Q: The target is the Smr/MutS family protein from Ruminococcus, or possibly one domain of it: MSSGIIEIDLKGMRTEEAKEAIDQQLSRMSGSDYRLRVFHGLDKGINIRDMIYDEYTYGQHPRIIRVEHGWNGGITELVLKDY

The starting antibody Fv is: VH: DVQLQESGPSLVKPSQTLSLTCSVTGDSVTRRAWSWIRKFPGNRLEYMGFVNFNGGTFYNPSLKSRISITRDTSKNQYYLDLNSVTTEDTATYYCANTPKGYWGQGTLVTVSA VL: DIVLTQSPATLSVTPGNSVSLSCRASQSVYFPLHWYQQKSHESPRLLIKYASTRMSGIPSRFSGSGSGTDFTLSINSVETEDFGMYFCQQLETLPYTFGGGTKLEIK

The predicted pose of the binder on its target:
Amino acid sequence: MSSGIIEIDLKGMRTEEAKEAIDQQLSRMSGSDYRLRVFHGLDKGINIRDMIYDEYTYGQHPRIIRVEHGWNGGITELVLKDY
Amino acid sequence: DVQLQESGPSLVKPSQTLSLTCSVTGDSVTRRAWSWIRKFPGNRLEYMGFVNFNGGTFYNPSLKSRISITRDTSKNQYYLDLNSVTTEDTATYYCANTPKGYWGQGTLVTVSA
Amino acid sequence: DIVLTQSPATLSVTPGNSVSLSCRASQSVYFPLHWYQQKSHESPRLLIKYASTRMSGIPSRFSGSGSGTDFTLSINSVETEDFGMYFCQQLETLPYTFGGGTKLEIK
């Protein structure tokens, strides 16, 4: 399905591994992909959420225009384009 | 470990340009957004702006177009220029990356005739 | 701009007692709200990031809570080293504004 939303499950990863996984996924995303939805979970996944905000917020990544909350606290969204 | 160190004059005359340097060690000016923040007498903090990984900038509208933030990637430094200063620009100036909690020691700049 | 209102402006406390410091935002911040401690002649020290995440090396007596517009920094059993200024900062919307601060002083 070509929705333009790519999902990635990083639950249980260390923050360093999670960052590498996000960067690899971003490098594979096409120009029609507009959102990377990251499932990191609660509890231990809060470290991944904090890392995403630390590294991808406002002008710290060339392809990410903003980071948003997902539909629950275990999900964080990296926005590449607005439609 | 990341360290930030401000340098520049401690006294600037009104109408001149205040110019400060931030030297960064332990990280690269090309990897993050690097900010200038100032603290006025009376403990009020103002976020002035940043220069990001590719040289793009944000400037607080409160500074009108008086502010410029630039960098030199070969020296791993970034800079603040604040034009047309008045005594109201007297403050302690910090370089910082606030998402990571990195702050310099701060430098007091007094604007006085 | 998002305005952060910190209360009280000054809080006098006897060491050993617990306190809560308030930061109220004029618009929703959700969770990117940081708490800093600043002692005289020092730079700000980040205590709590993202409303509730305590930074490494910060004693467990410090905790943060809240979301949206109402945020709290709690200090259980205040120690003499805790006296100083406390600021909140929102990182939701540029410019990333600060609160006016709360001075924690010995009673």
């Amino acid at each position: 399905m070509s929705s333009g939303i790519i999902e990635i499950d990083l639950k249980g990863m260390r923050t360093e591994e999670a960052k590498e996984a996000i960067d690899q996924q971003l490098s594979r995303m096409s120009g029609s992909d507009y959102r990377l939805r990251v499932f990191h979970g609660l509890d231990k996944g809060i470290n991944i959420r904090d890392m995403i905000y630390d590294e991808y917020t406002y002008g710290q990544h060339p392809r990410i225009i903003r980071v948003e909350h997902g539909w629950n606290g275990g999900i964080t969204e990296l926005v590449l384009k607005d439609y | 470990d990341v360290q930030l160190q401000e340098s520049g004059p401690s006294l600037v005359k009104p109408s001149q340009t205040l110019s400060l340097t931030c030297s960064v060690t332990g990280d690269s000016v090309t990897r993050r957004a690097w900010s200038w923040i100032r603290k006025f007498p009376g403990n009020r903090l103002e976020y002035m702006g940043f220069v990001n990984f590719n040289g793009g900038t944000f400037y607080n509208p409160s500074l009108k177009s008086r502010i410029s933030i630039t960098r030199d990637t070969s020296k791993n430094q970034y800079y603040l220029d604040l034009n047309s200063v008045t005594t109201e620009d007297t403050a302690t100036y910090y370089c910082a990356n606030t998402p990571k909690g990195y702050w310099g020691q701060g430098t007091l700049v007094t604007v006085s005739a | 701009d998002i305005v952060l209102t910190q209360s009280p402006a000054t809080l006098s406390v006897t060491p050993g007692n617990s306190v809560s410091l308030s930061c109220r935002a004029s618009q929703s911040v959700y969770f990117p709200l940081h708490w800093y401690q600043q002692k005289s002649h020092e730079s700000p020290r980040l205590l709590i990031k993202y409303a509730s995440t305590r930074m490494s090396g910060i004693p467990s007596r410090f905790s943060g809570s809240g979301s949206g517009t109402d945020f709290t920094l709690s200090i259980n059993s205040v120690e003499t080293e805790d006296f100083g200024m406390y600021f909140c900062q929102q990182l939701e919307t540029l410019p990333y504004t600060f609160g006016g601060g709360t001075k924690l002083e010995i009673k």

A: All structures here, and all verdicts on whether binding rises, falls or holds, come from computation rather than measurement.

Q: Numbering each chain sequentially, what happens with glycine in place of heavy Ala33 in CDR-H1 and isoleucine in place of heavy Pro99 in CDR-H3?

A: Predicted affinity is about unchanged. Both original residues rest against target Tyr58. In the mutant, Gly33 forms a backbone-to-backbone hydrogen bond with target Gly59, while Ile99 lies against target Asp54, Thr57 and Gln60. The new contacts may simply offset the old. The starting design remains the reference, the best so far, on which each mutant is built.

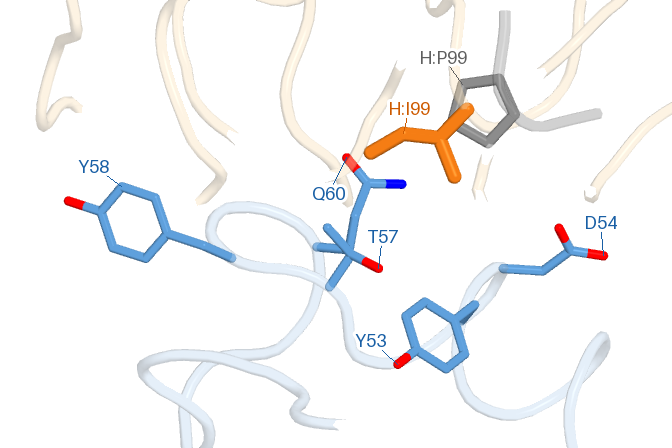
Isoleucine (orange) in place of heavy Pro99 (gray), with target Asp54, Thr57, Tyr58 and Gln60 (blue). Throughout, dashed lines are the polar contacts of just the one model drawn; only those that persist from model to model count as bonds in the text.

Q: What about glycine in place of light Thr53, in CDR-L2?

A: Predicted binding holds roughly level. The threonine hydrogen-bonds to target Asp50, whereas glycine makes no lasting contact. That bond appears dispensable, perhaps because water can satisfy the aspartate equally well. The reference stays.

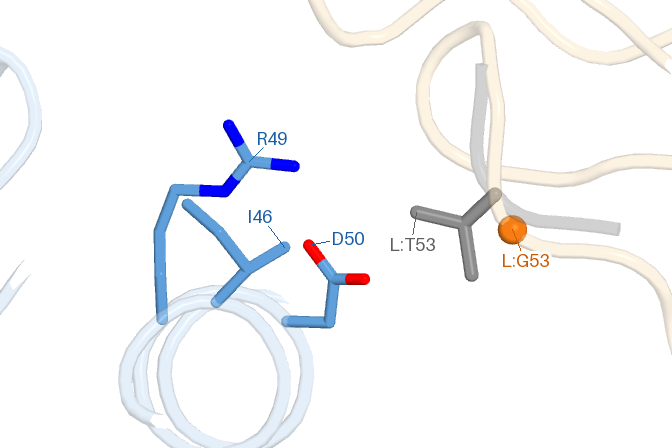
Glycine in place of light Thr53, with target Ile46, Arg49 and Asp50.

Q: And tyrosine in place of heavy Asn52, in CDR-H2, with proline in place of light Thr53?

A: This is a poorer predicted binder, and is set aside. In the reference, Asn52 grazes target Gly59 and Thr53 bonds to target Asp50, but the mutant cannot be placed reliably. Since glycine is tolerated at light 53, the missing hydrogen bond is an unlikely cause. Proline could strain that loop, or tyrosine could crowd the target.

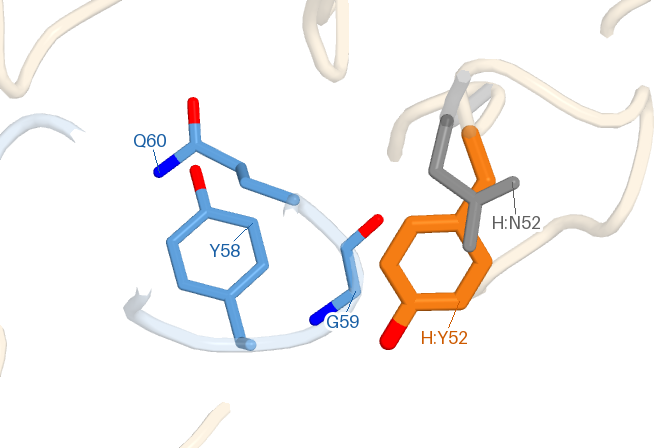
Tyrosine in place of heavy Asn52, overlaid on the reference pose, with target Tyr58, Gly59 and Gln60.

Q: How does methionine in place of heavy Phe50, in CDR-H2, fare with tyrosine in place of framework residue light Lys49?

A: The pair is predicted to destabilize the complex greatly, so it is dropped. Phe50 sits against target Tyr58, and Lys49 forms a salt bridge with target Asp54. No dependable binding mode emerges for the mutant. Tyrosine cannot supply lysine's positive charge, a plausible cause, though the methionine may contribute.

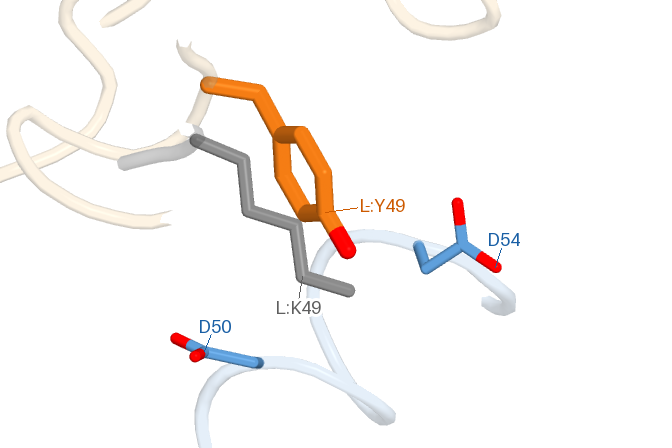
Tyrosine in place of light Lys49, with target Asp50 and Asp54.

Q: What comes of serine in place of heavy Thr98, in CDR-H3, and phenylalanine in place of light Tyr30, in CDR-L1?

A: Predicted affinity increases. Neither threonine nor serine at heavy 98 holds a contact with the target. Either ring at light 30 lies against target His69, so the tyrosine hydroxyl seems unnecessary. Heavy Phe53 also loses its packing against target Gly59. These contacts do not explain the gain or show which substitution supplies it. Both enter the new reference.

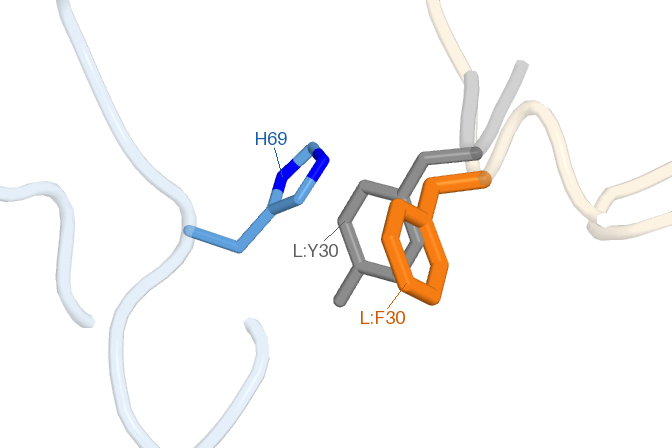
Phenylalanine in place of light Tyr30, with target His69.

Q: Suppose serine goes in place of light Tyr50, in CDR-L2, and glycine in place of light Tyr96, in CDR-L3?

A: That is predicted to diminish binding sharply. Tyr50 lies across Asp50, Tyr53 and Asp54 of a target helix and hydrogen-bonds to Asp54, including its backbone. The short serine only skims target Arg49 and Asp50. Gly96 trades ring packing on target Tyr58 for a backbone hydrogen bond to it, and light Glu92 loses its bond to target His69. New heavy-chain contacts along target Tyr58 to Gln60 apparently cannot replace the aromatic surface removed. The reference stands.

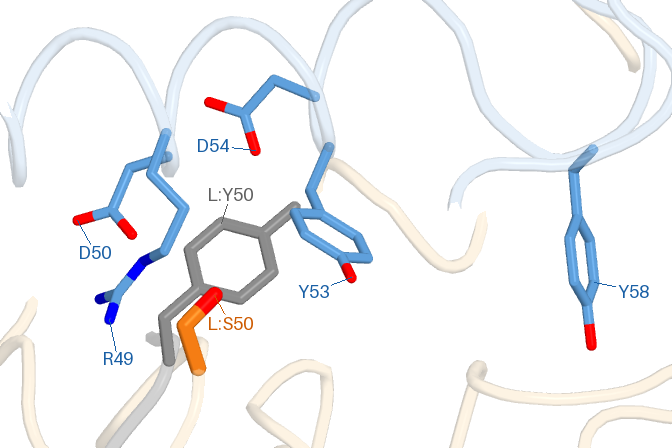
Serine in place of light Tyr50, with target Arg49, Asp50, Tyr53 and Asp54.

Q: What about leucine in place of light Lys49 and methionine in place of light Leu91, in CDR-L3?

A: They are computed to be highly unfavorable, and are discarded. In the reference, Lys49 pairs with target Asp54, while Leu91 touches target Tyr58 and bonds to it through the backbone. The mutant's position is uncertain. Both uncharged replacements for Lys49 accompany large predicted losses, suggesting the salt bridge matters, although neither comes alone.

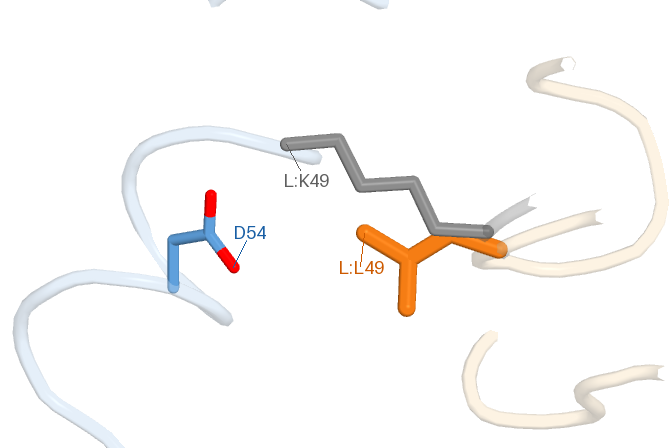
Leucine in place of light Lys49, with target Asp54.

Q: And methionine in place of light Leu91 with glutamine in place of light Phe31, in CDR-L1?

A: Predicted affinity decreases steeply, leaving the reference as it is. Phe31 nestles against target Arg49, Tyr53 and His69, whose flat groups suit an aromatic partner. Flexible, polar glutamine may fill that space poorly, but the mutant has no trustworthy pose to inspect. Met91 is shared with the previous mutant, so losing leucine's fit against target Tyr58 could contribute to both results.

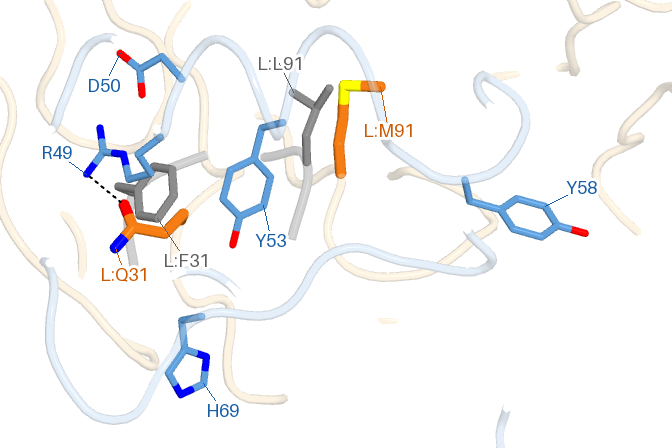
Glutamine in place of light Phe31 and methionine in place of light Leu91, with target Arg49, Tyr53, Tyr58 and His69.

Q: What follows from phenylalanine in place of light Tyr50 and tyrosine in place of light Thr53?

A: The mutant is a far poorer predicted binder and is not kept. Its docking is unresolved. Phenylalanine retains the ring at light 50 but lacks the hydroxyl for hydrogen bonding to target Asp54, which may be costly. Alternatively, a bulky tyrosine may not fit where threonine meets target Asp50.

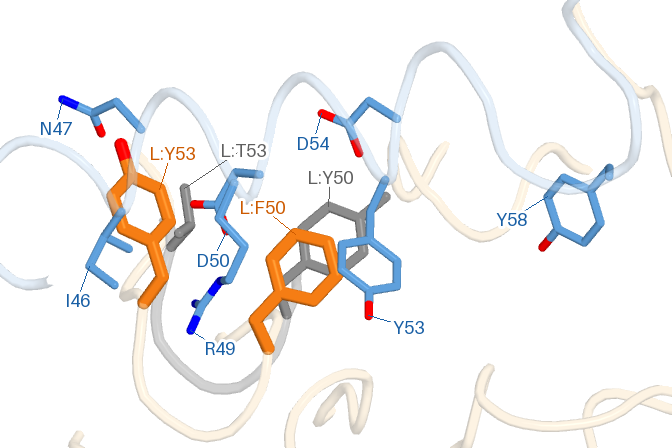
Phenylalanine in place of light Tyr50 and tyrosine in place of light Thr53, with target Asp50, Tyr53 and Asp54.

Q: How about threonine in place of heavy Asn52 and valine in place of light Pro32, in CDR-L1?

A: Together they are predicted to boost binding greatly. Each keeps its predecessor's partner: Thr52 lies against target Gly59, and Val32 against target Tyr53. Heavy Phe53 regains its packing on Gly59. The compact, branched side chains may fit more snugly, or removing proline may let the light loop settle, but such similar contacts leave the size of the gain unexplained. The pair is carried forward as the reference.

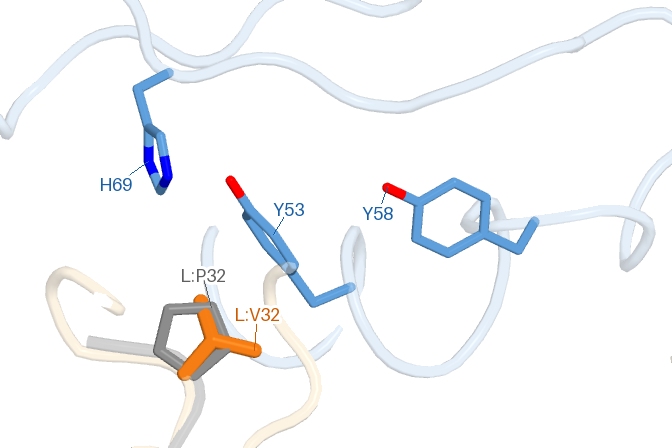
Valine in place of light Pro32, with target Tyr53, Tyr58 and His69.

Q: What happens with leucine in place of heavy Arg32, in CDR-H1, and aspartate in place of heavy Phe53, in CDR-H2?

A: The complex is predicted to be strongly destabilized. Arg32's salt bridge with target Glu55 gives way to leucine touching target Gln60. Phe53 covers target Gly59, His61 and Pro62 and shares a backbone hydrogen bond with Gly59, while aspartate fails to engage the target. Light Phe31 and Glu92 also stop packing against target His69. A small, charged side chain probably makes a poor substitute for a ring on this loop, though the lost salt bridge could matter too. Neither substitution is retained.

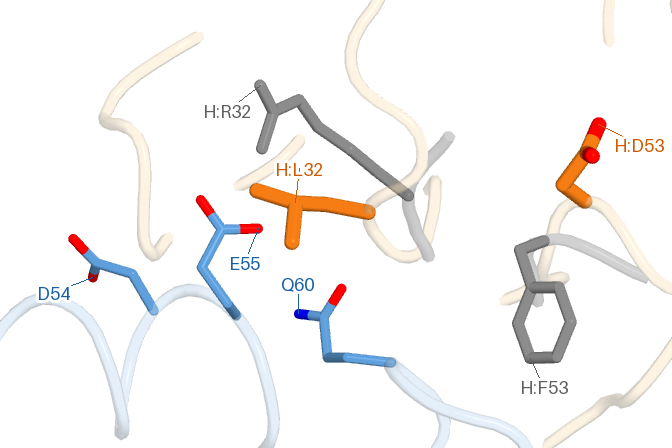
Aspartate in place of heavy Phe53 and leucine in place of heavy Arg32, with the reference overlaid on the mutant's pose, beside target Asp54, Glu55 and Gln60.

Q: And leucine in place of heavy Ser28, in CDR-H1, with asparagine in place of light Leu94, in CDR-L3?

A: The computed effect is about neutral. Heavy 28 has no persistent target contact either way. Asn94 gives up leucine's contact with target Tyr58, and light Val32 slips off target Tyr53, while heavy Arg32 picks up target Gln60. Leu94 therefore looks replaceable, but the reference is unchanged.

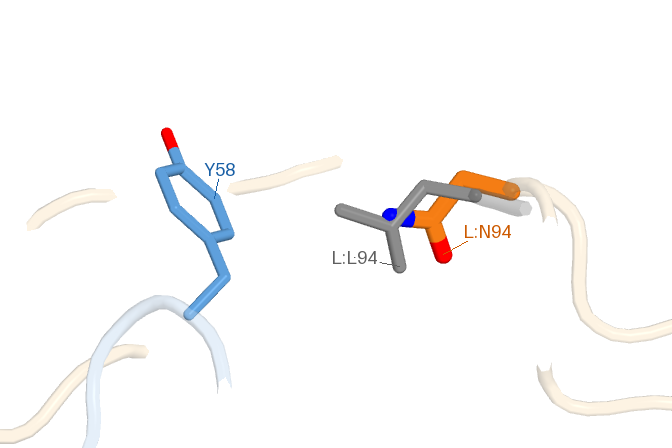
Asparagine in place of light Leu94, with target Tyr58.

Q: What about proline in place of heavy Arg31, in CDR-H1, and isoleucine in place of heavy Thr52?

A: Predicted affinity stays much the same, as does the reference. Both arginine and proline merely brush target Gln60. Isoleucine meets target Gly59 as threonine does, hinting that branched shape counts for more here than a hydroxyl. Heavy Phe53 loses its backbone bond to Gly59 and its contact with target His61, with no evident net cost.

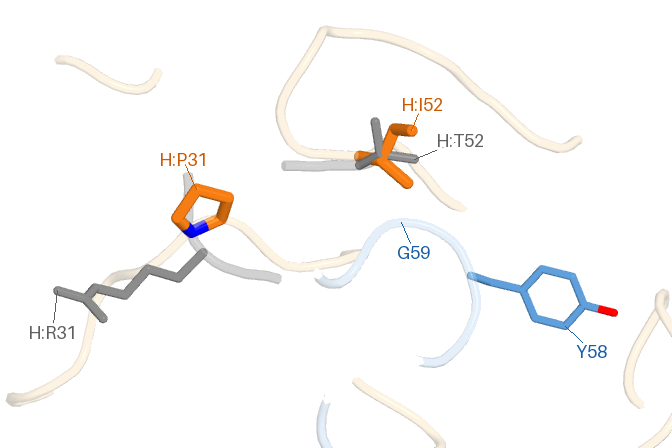
Isoleucine in place of heavy Thr52 and proline in place of heavy Arg31, with target Tyr58 and Gly59.

Q: How does valine in place of light Leu91 do alongside leucine in place of light Glu92, both in CDR-L3?

A: The combination is predicted to diminish binding, and is left behind. In this reference Leu91 no longer holds a target contact, and valine adds none. Glu92 touches and hydrogen-bonds to target His69, whereas leucine does neither. Light Phe31 also leaves His69, and heavy Phe53 loses its backbone bond to target Gly59. A looser hold on the histidine is a reasonable explanation, though valine's part is unknown.

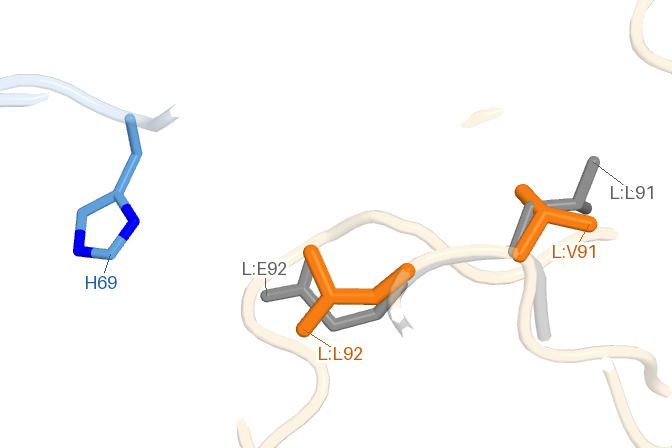
Leucine in place of light Glu92 and valine in place of light Leu91, with target His69.

Q: And threonine in place of heavy Arg32 with isoleucine in place of heavy Phe50?

A: Predicted binding is essentially preserved, and the reference stays. Thr32 exchanges the salt bridge with target Glu55 for a hydrogen bond to target Gln60. Ile50 only grazes target Tyr58, as Phe50 now does. Heavy Thr52 gains contact with Tyr58 as light Tyr96 loses it, and heavy Ala33's backbone bond to Gln60 disappears. Arg32 thus seems replaceable, pointing tentatively to Asp53 in the earlier loss with Leu32.

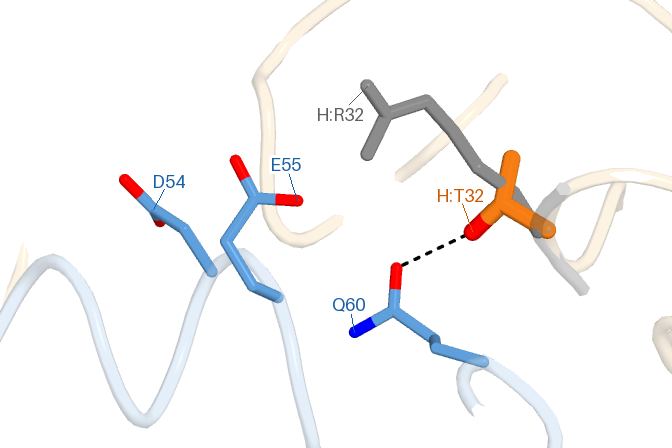
Threonine in place of heavy Arg32, with target Asp54, Glu55 and Gln60.

Q: What does leucine in place of heavy Phe50 do?

A: It is predicted to stabilize the complex, and joins the reference. Leucine, like phenylalanine, makes only glancing contact with target Tyr58. Around it, heavy Thr52 gains packing on Tyr58 and heavy Phe53 on target Gln60, while light Tyr96 loses Tyr58. Leucine's shape may let CDR-H2 settle against the target loop. Smaller size alone seems insufficient, since the isoleucine and methionine mutants show no gain, although both carry another substitution.

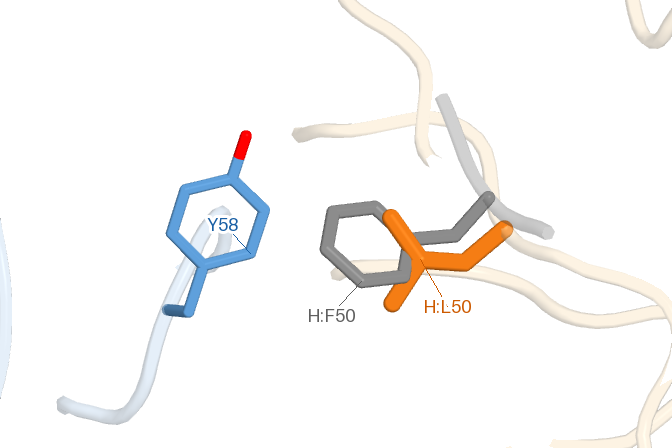
Leucine in place of heavy Phe50, with target Tyr58.

Q: Which design comes out best overall?

A: The Leu50 mutant, a far better predicted binder than the start, with a confidently modelled interface. It carries heavy Leu50, Thr52 and Ser98, and light Phe30 and Val32: VH: DVQLQESGPSLVKPSQTLSLTCSVTGDSVTRRAWSWIRKFPGNRLEYMGLVTFNGGTFYNPSLKSRISITRDTSKNQYYLDLNSVTTEDTATYYCANSPKGYWGQGTLVTVSA VL: DIVLTQSPATLSVTPGNSVSLSCRASQSVFFVLHWYQQKSHESPRLLIKYASTRMSGIPSRFSGSGSGTDFTLSINSVETEDFGMYFCQQLETLPYTFGGGTKLEIK

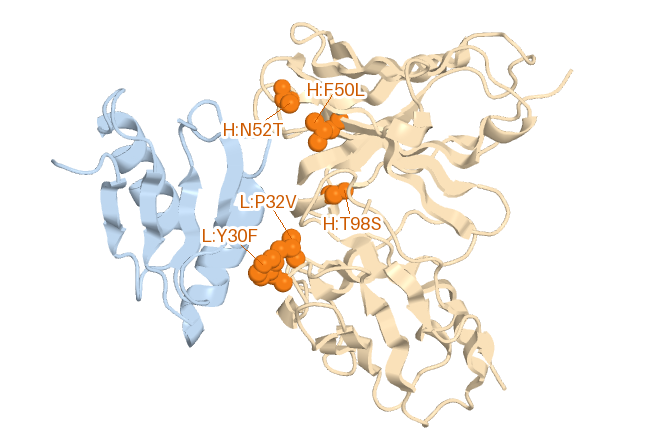
The final complex, with the target pale blue, the binder pale orange and the side chains that differ from the start as orange spheres.

Q: What does this target want from a binder?

A: Along the target helix, the predictions favor aromatic packing with polar partners for the acids: light Phe31 against Arg49 and Tyr53, light Tyr50 packing and hydrogen-bonding at Asp54, and positive light Lys49 beside it. Heavy Lys100 and Arg32 pair with target Glu55, though the arginine appears optional. At target His69, they favor the rings of light Phe30 and Phe31 and a hydrogen-bonding partner such as light Glu92.

On the target loop from Tyr58 to Pro62, they favor a ring at heavy 53, supported by a branched residue at heavy 52 and leucine at heavy 50. Valine at light 32, against target Tyr53, shares the large predicted gain with heavy Thr52.

Most of these preferences rest on paired substitutions. With that caution, the predictions argue against removing the charge at light 49, the rings at light 31, light 50 and heavy 53, or the polar groups at light 50 and 92. They also disfavor methionine at light 91, and proline or tyrosine at light 53.